# Nanobody swaps against a Sorangium cellulosum PRC-barrel protein

The target was a PRC-barrel domain-containing protein from Sorangium cellulosum.

Target sequence: MRLTYEQDVRGHSVVDAEGSVIGEVEQLYLDSESMRLAGLRIKLRSEAAEVLGVQHGLFRAGFLDVPAEAIQSLGQAVVLRIQARTLLTPPVSGRPGSPS

Starting nanobody, numbered sequentially along the chain: QVQLVESGGGLVQAGGSLRLSCAASESLGTLMTAGWFRQAPGPEREFVATIFLRLDITYYRNSVKGRFTISRDNAKNTVYLQMNNMKPEDTAVYYCAASRVNAFGFPEDWDYWGQGTQVTVSS

This is the structural model for those sequences.
Amino acid sequence: MRLTYEQDVRGHSVVDAEGSVIGEVEQLYLDSESMRLAGLRIKLRSEAAEVLGVQHGLFRAGFLDVPAEAIQSLGQAVVLRIQARTLLTPPVSGRPGSPS
Amino acid sequence: QVQLVESGGGLVQAGGSLRLSCAASESLGTLMTAGWFRQAPGPEREFVATIFLRLDITYYRNSVKGRFTISRDNAKNTVYLQMNNMKPEDTAVYYCAASRVNAFGFPEDWDYWGQGTQVTVSS
Repeated sequence: MRLTYEQDVRGHSVVDAEGSVIGEVEQLYLDSESMRLAGLRIKLRSEAAEVLGVQHGLFRAGFLDVPAEAIQSLGQAVVLRIQARTLLTPPVSGRPGSPS
Repeated sequence: QVQLVESGGGLVQAGGSLRLSCAASESLGTLMTAGWFRQAPGPEREFVATIFLRLDITYYRNSVKGRFTISRDNAKNTVYLQMNNMKPEDTAVYYCAASRVNAFGFPEDWDYWGQGTQVTVSS
């Protein structure tokens, strides 16, 4: 692991696992005990907020929080390990394509 | 309107283990996150663990990492906190929390809260 500047993370684009730009980093979460990155708050672009559902504005006005474990890399852009649309469907531990 | 009910709290000796349960009044599939917070004497609830239910990703307060495990059982609409190798500083009221949006470590970001269950670790 190498150091990076906070200014090289905040305000930078966030790209999901499919390569889609979904927004930009609004805030960092730090663990105040270890001083390690815990996660990010992402300000979603209007297009991404609409795709992710109509309820975004009801709770946090188009913000998405992700834990550090969902981050693949921090560089010129923040790359996520997950597809943003995964947040729209329940986890696959059940059955998405159930027969009718 | 989601009700959360914690159970499994009690007294345990240092080094011991305890498992907390949090029963939700509706399917976990309607929620984005579940988590545990705790409050020792003092003004604020501190973050313990979060599970991002749609991502199946967990995150832990550093001081409990490797000792505590958050998990869930979708069939029982229940979230668990397995607490191993407990220490006196783990003594607190433990609260289950849930949200319909991605919520993280700040208590104000969570929609629903249980009543809390006391956990006491004796030395």

Every structure and binding effect described here is a computational prediction, not a measurement.

## CDR2 and the target's Pro67 to Pro90 stretch

Trial 1 was Phe52Tyr, and honestly, the mutant looked like a step backward in predicted binding. The binder's Phe52 had rested against the target's Pro67, whereas the variant could not be placed reliably. Tyrosine adds only a hydroxyl, so this spot may have lacked room or a partner for a polar group. The starting design remained the current lead.

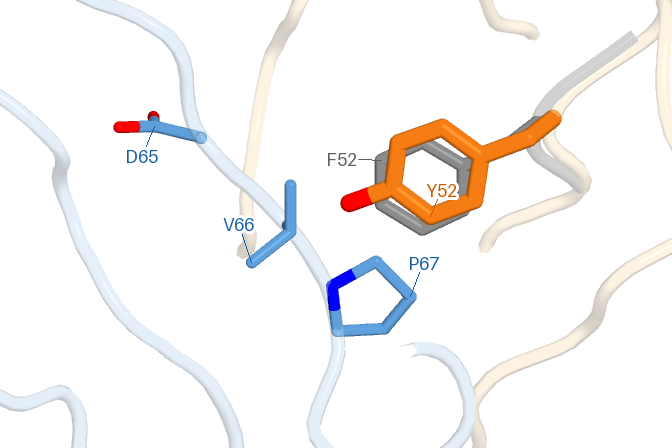
Phe52Tyr overlaid on the earlier pose near Pro67, with the old side chain gray, the new one orange and target residues blue. Dashes in these pictures mark polar contacts in a single prediction; the description keeps to bonds found in a majority of the models.

In trial 2, the predicted effect of Leu55Phe on binding was detrimental. The binder's Leu55 had nestled against the target's Ile82, Thr86 and Leu87, and no dependable binding mode emerged with phenylalanine. Both are hydrophobic, which suggests that the larger, flat ring was the wrong shape for this patch.

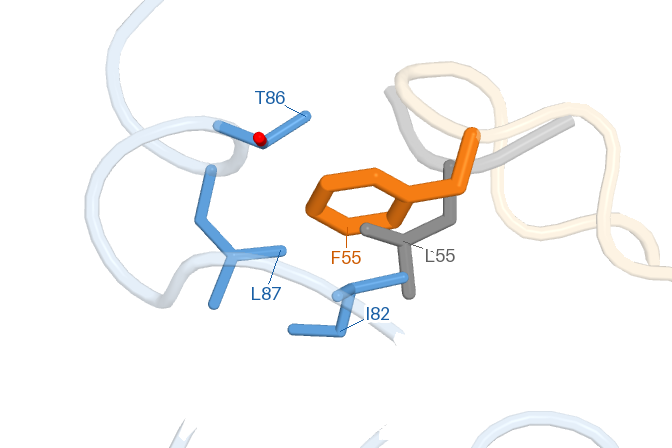
Leu55Phe overlaid on the earlier pose beside target Ile82, Thr86 and Leu87.

With Arg54His in trial 3, binding was expected to be poorer. The binder's arginine had lain along the target's Thr89 and Pro90, while the histidine variant's position was uncertain. Arginine can pack as well as carry charge, and a short ring may not have reproduced its reach.

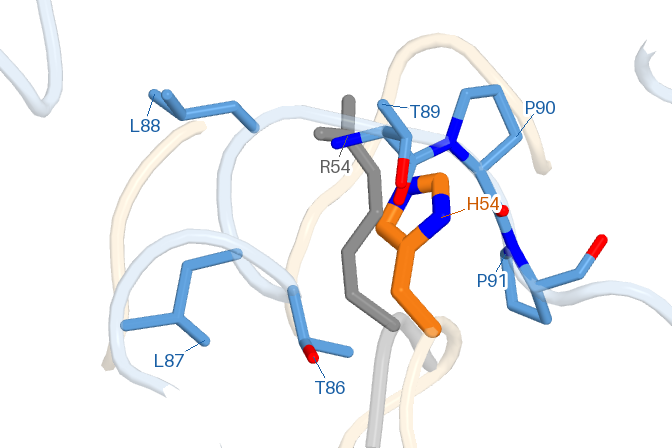
Arg54His overlaid on the earlier pose near target Thr89 and Pro90.

Trial 4 was Arg54Val, and owing to this swap the modelled complex weakened. Valine offered no credible arrangement to replace the arginine's contacts with the target's Thr89 and Pro90. A small hydrophobic side chain was apparently no substitute either, so the starting design stayed.

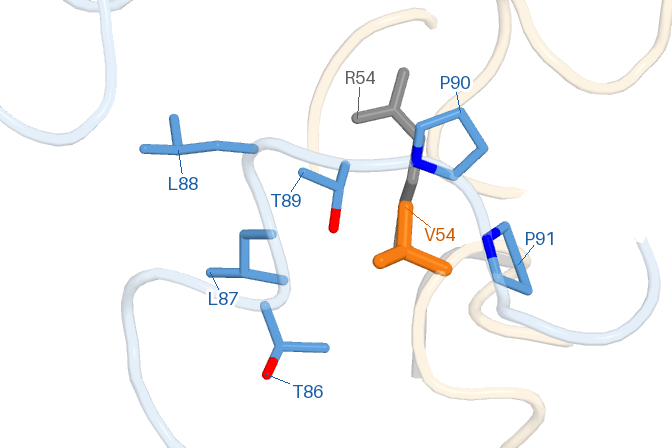
Arg54Val overlaid on the earlier pose near target Thr89 and Pro90.

## CDR3 and the target's His56 to Asp65 stretch

For trial 5, the model suggested that Asn102Arg hindered recognition of the target. The binder's Asn102 had touched the target's Leu64 and made backbone-involving hydrogen bonds with Arg60 and Asp65. The arginine variant found no convincing fit. An acidic neighbor might seem to invite arginine, but a compact amide probably suited this close approach to the backbone better.

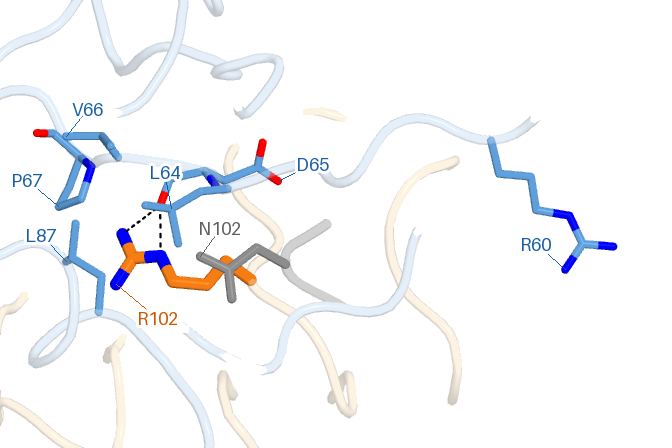
Asn102Arg with target Arg60, Leu64 and Asp65.

Trial 6 put Arg100Tyr on the binder, and predicted binding went up against the current lead. Arg100 had made no lasting contact, whereas tyrosine settled against the target's His56 and Leu58. An aromatic face suits both a histidine ring and a leucine, so the swap likely put an idle position to work. This variant became the current lead.

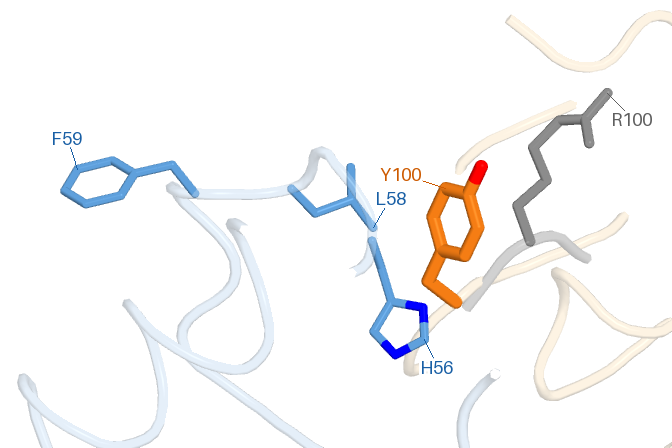
Arg100Tyr with target His56, Leu58 and Phe59.

## The three loops around the target's Leu87 and His56

Trial 7 combined Thr30Arg/Met32Gly/Leu55Pro/Asn102Tyr, and honestly, the prediction looked like a large step backward. In the current lead, Met32 had packed against the target's Leu87 and Leu88, and Leu55 against Pro67 and Leu87. Thr30 had only grazed the target's His56 and Thr89, as Asn102 had Asp65. The variant could not be docked with confidence. Lost hydrophobic packing was a plausible cause, but no individual swap could be blamed.

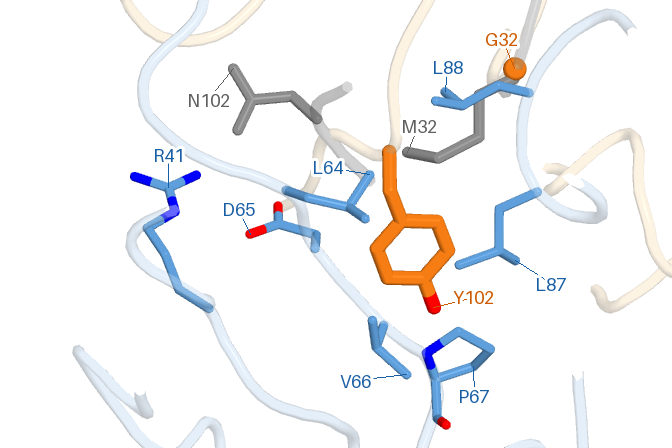
Asn102Tyr and Met32Gly overlaid on the earlier pose near target Asp65, Leu87 and Leu88.

In trial 8, the computed effect of Arg54Gln was detrimental. The binder's arginine, by then against the target's Thr86 and Pro90, gave way to a glutamine touching Pro91. The complex kept a defined arrangement, but the new contact apparently did not repay those lost, and the swap was not kept here.

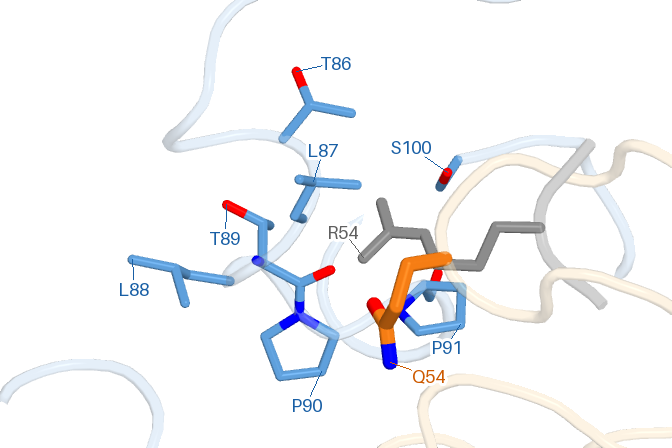
Arg54Gln with target Thr86, Pro90 and Pro91.

With Phe52Ile in trial 9, binding was expected to be far poorer. The binder's ring had lain against the target's Pro67, and the isoleucine variant had no trustworthy placement. Proline packs well on aromatic faces. Taken with the tyrosine result, this suggested a preference for a ring without a polar tip.

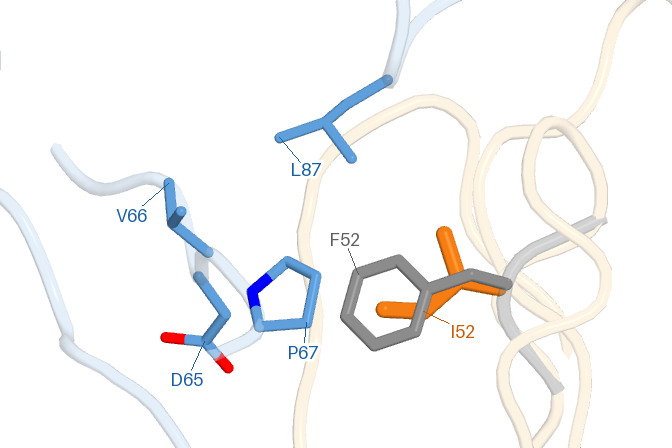
Phe52Ile overlaid on the earlier pose near target Val66 and Pro67.

Trial 10 was Tyr100Glu, which weakened the modelled complex. The binder's tyrosine had covered the target's His56 and Leu58, and with glutamate the binding mode became unclear. Since arginine had also done worse than tyrosine here, the patch seemed to prefer a broad ring to a flexible chain of either charge.

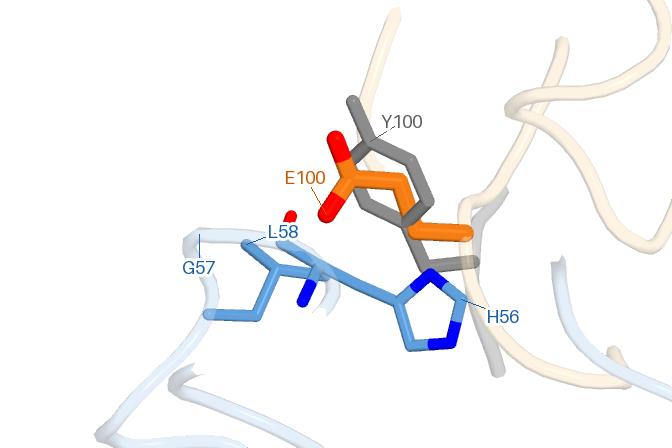
Tyr100Glu overlaid on the earlier pose near target His56 and Leu58.

For trial 11, the model suggested that Arg54Ser greatly hindered recognition. The binder's arginine had reached the target's Thr86 and Pro90, but the serine variant settled nowhere convincingly. Serine was perhaps too short to span that distance.

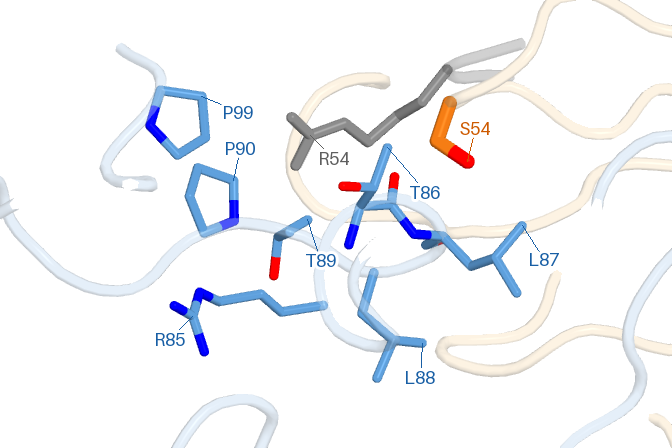
Arg54Ser overlaid on the earlier pose near target Thr86 and Pro90.

Trial 12 put Arg54Trp on the binder, and predicted binding fell sharply. Arginine's packing against the target's Thr86 and Pro90 again gave way to an uncertain arrangement, so size alone was evidently not the answer. A long, slender, flexible side chain may have followed this stretch better than either short or bulky ones.

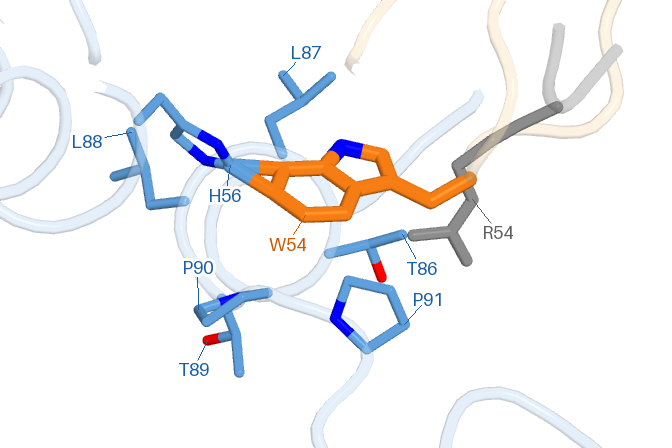
Arg54Trp with target Thr86, Leu87 and Pro90.

Trial 13 was Met32Lys, and honestly, predicted binding looked far worse. The binder's methionine had leaned on the target's Leu87 and Leu88, and the lysine variant could not be positioned reliably. Lysine is similarly long, but burying its charge against leucines would be costly. The current lead still carried only Arg100Tyr.

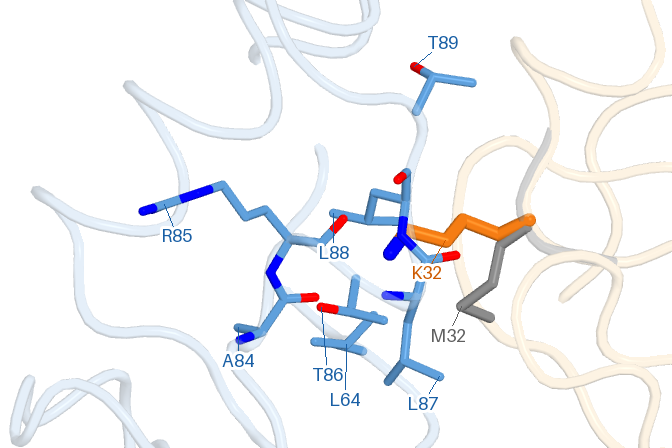
Met32Lys overlaid on the earlier pose near target Leu87 and Leu88.

## CDR3 along the target's strands

In trial 14, the predicted effect of Ala103Arg was favorable. The binder's alanine had merely brushed the target's Asp65, while arginine hydrogen-bonded to the backbone of the target's Phe63. It also came close to the target's like-charged Arg41, and the binder's Tyr100 lost its contact with Leu58. The new hydrogen bond may have outweighed both costs. The swap joined the current lead.

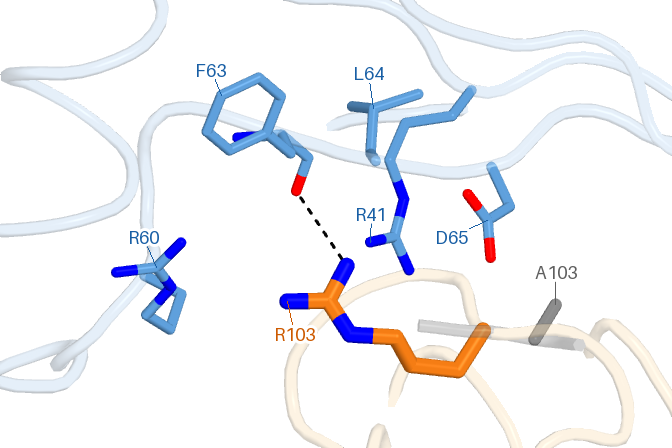
Ala103Arg with target Arg41, Phe63 and Asp65.

With Gly105Tyr in trial 15, binding was expected to be better. The binder's glycine had made no persistent contact, and the new ring packed against the target's Tyr29. Elsewhere, the binder's Tyr59 gained a hydrogen bond to the target's Asp31, while Leu55 lost touch with Thr86. Aromatic packing probably helped, although the neighboring adjustments may have contributed. This swap was also carried forward.

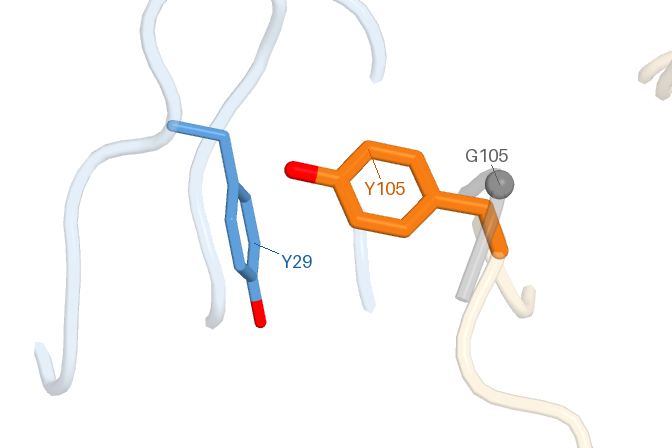
Gly105Tyr with target Tyr29.

Trial 16 was Phe106Pro, and the modelled complex held about as well as before. The binder's proline touched the target's Tyr29 just as phenylalanine had. With Tyr105 also covering that residue, a smaller nonpolar side chain seemed sufficient. The current lead was unchanged.

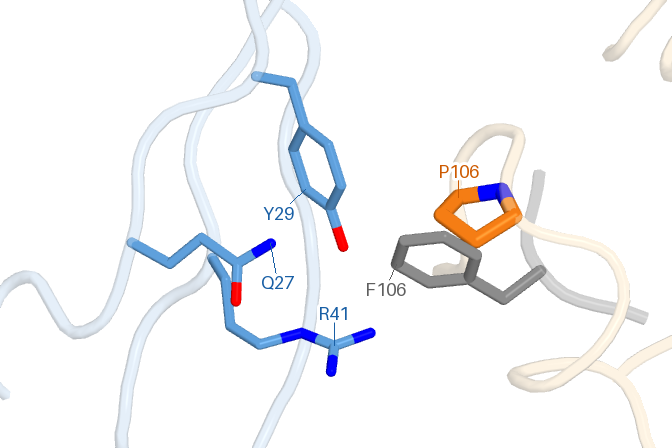
Phe106Pro with target Gln27, Tyr29 and Arg41.

For trial 17, the model suggested that Arg54Gln/Val101Ile/Phe106Ile/Trp110Tyr enhanced recognition. The binder's Val101 had contacted the target's Leu52 and Leu64, whereas isoleucine met Leu58, Ala61 and Leu64. Ile106 kept the contact with the target's Tyr29. At binder position 54, packing on Pro91 became a light touch on Thr86, and position 110 lost its faint contact with Arg60. The binder's Phe104 also left the target's Pro67.

A better hydrophobic fit at position 101 was one possible explanation, but no variant isolated it. Arg54Gln had been unfavorable alone in an earlier background, so it may have been merely tolerated here. All four swaps entered the current lead.

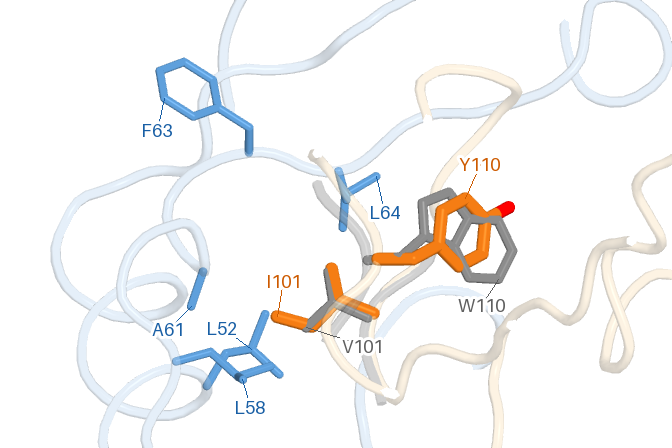
Val101Ile and Trp110Tyr with target Leu52, Leu58, Ala61 and Leu64.

Trial 18 put Phe104Trp on the binder, and predicted binding went down. Tryptophan touched the same target residues, Tyr29, Ala38, Gly39 and Asp65, but the backbone hydrogen bond to Asp65 disappeared, as did the bond from the binder's Tyr59 to Asp31. The binder's Met32 gained contact with Thr89 and its Arg103 moved away from Arg41, apparently without compensating. The larger ring may have pushed the loop out of register, and Phe104 was retained.

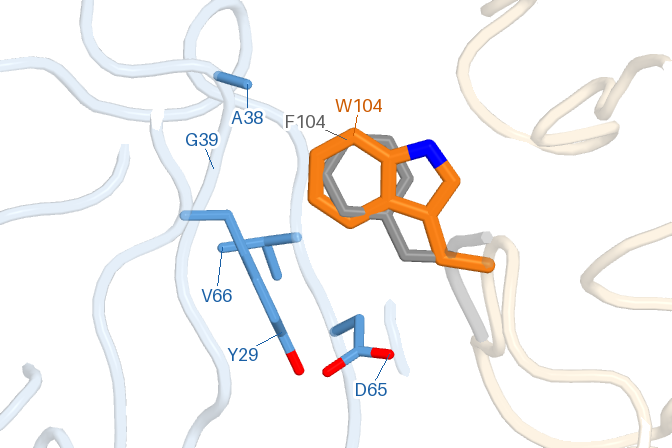
Phe104Trp with target Tyr29, Ala38, Gly39 and Asp65.

## The edge of CDR1

Trial 19 was Ser27His, and honestly, the prediction looked like a wash. Neither side chain at this binder position made sustained contact with the target, which likely explained the indifference. The swap was not kept.

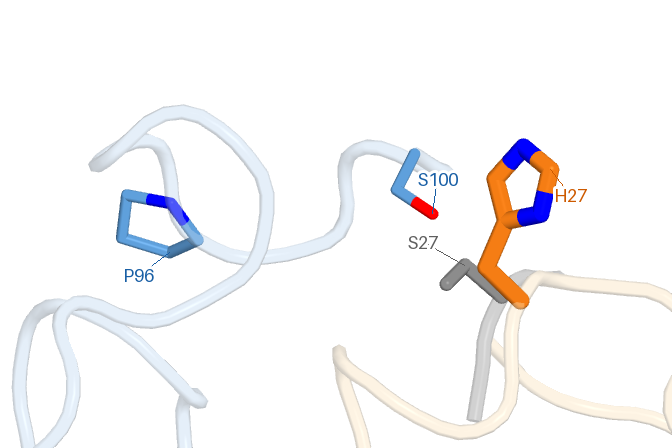
Ser27His with target Pro96 and Ser100.

## The interface as a whole

The best design was the one from trial 17, carrying Arg54Gln/Arg100Tyr/Val101Ile/Ala103Arg/Gly105Tyr/Phe106Ile/Trp110Tyr. Its predicted binding was far better than that of the start, and its interface was modelled with confidence.

Final nanobody sequence: QVQLVESGGGLVQAGGSLRLSCAASESLGTLMTAGWFRQAPGPEREFVATIFLQLDITYYRNSVKGRFTISRDNAKNTVYLQMNNMKPEDTAVYYCAASYINRFYIPEDYDYWGQGTQVTVSS

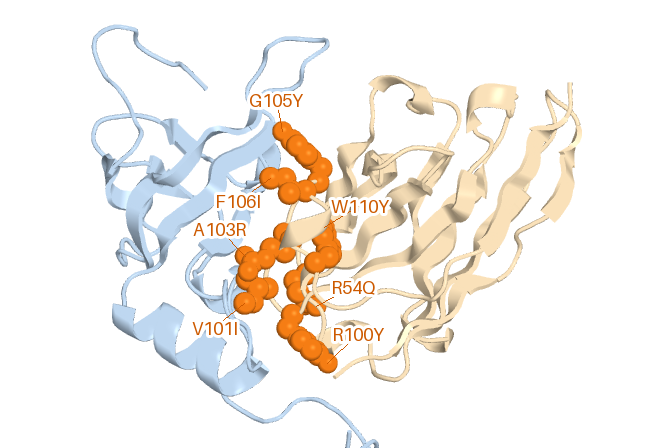
The whole final complex, with the target pale blue, the binder pale orange and side chains that differ from the start as orange spheres.

The predictions favored a binder whose CDR3 covered the target's nonpolar and aromatic surfaces. That meant an aromatic at binder position 100 for the target's His56, and a branched hydrophobe at 101 for Leu58, Ala61 and Leu64. Around the target's Tyr29, they favored phenylalanine at 104 and tyrosine at 105, while 106 accepted several nonpolar shapes.

Polar contacts held the same loop in place. The binder's Asn102 and Phe104 hydrogen-bonded with the target's Asp65, and Arg103 reached the backbone of Arg60 and Phe63. The binder's Asp109 formed salt bridges with the target's Arg41 and Arg60, and its Tyr59 and Lys65 engaged Asp31, although those three binder positions were never varied.

Outside CDR3, the predictions favored keeping Met32 against the target's Leu87, Phe52 against Pro67, and Leu55 against Pro67 and Ile82. They argued against lysine at 32, tyrosine or isoleucine at 52, phenylalanine at 55, charged side chains at 100, arginine at 102 and tryptophan at 104. At position 54, every lone replacement of arginine was predicted to bind worse, and glutamine came through only alongside other swaps.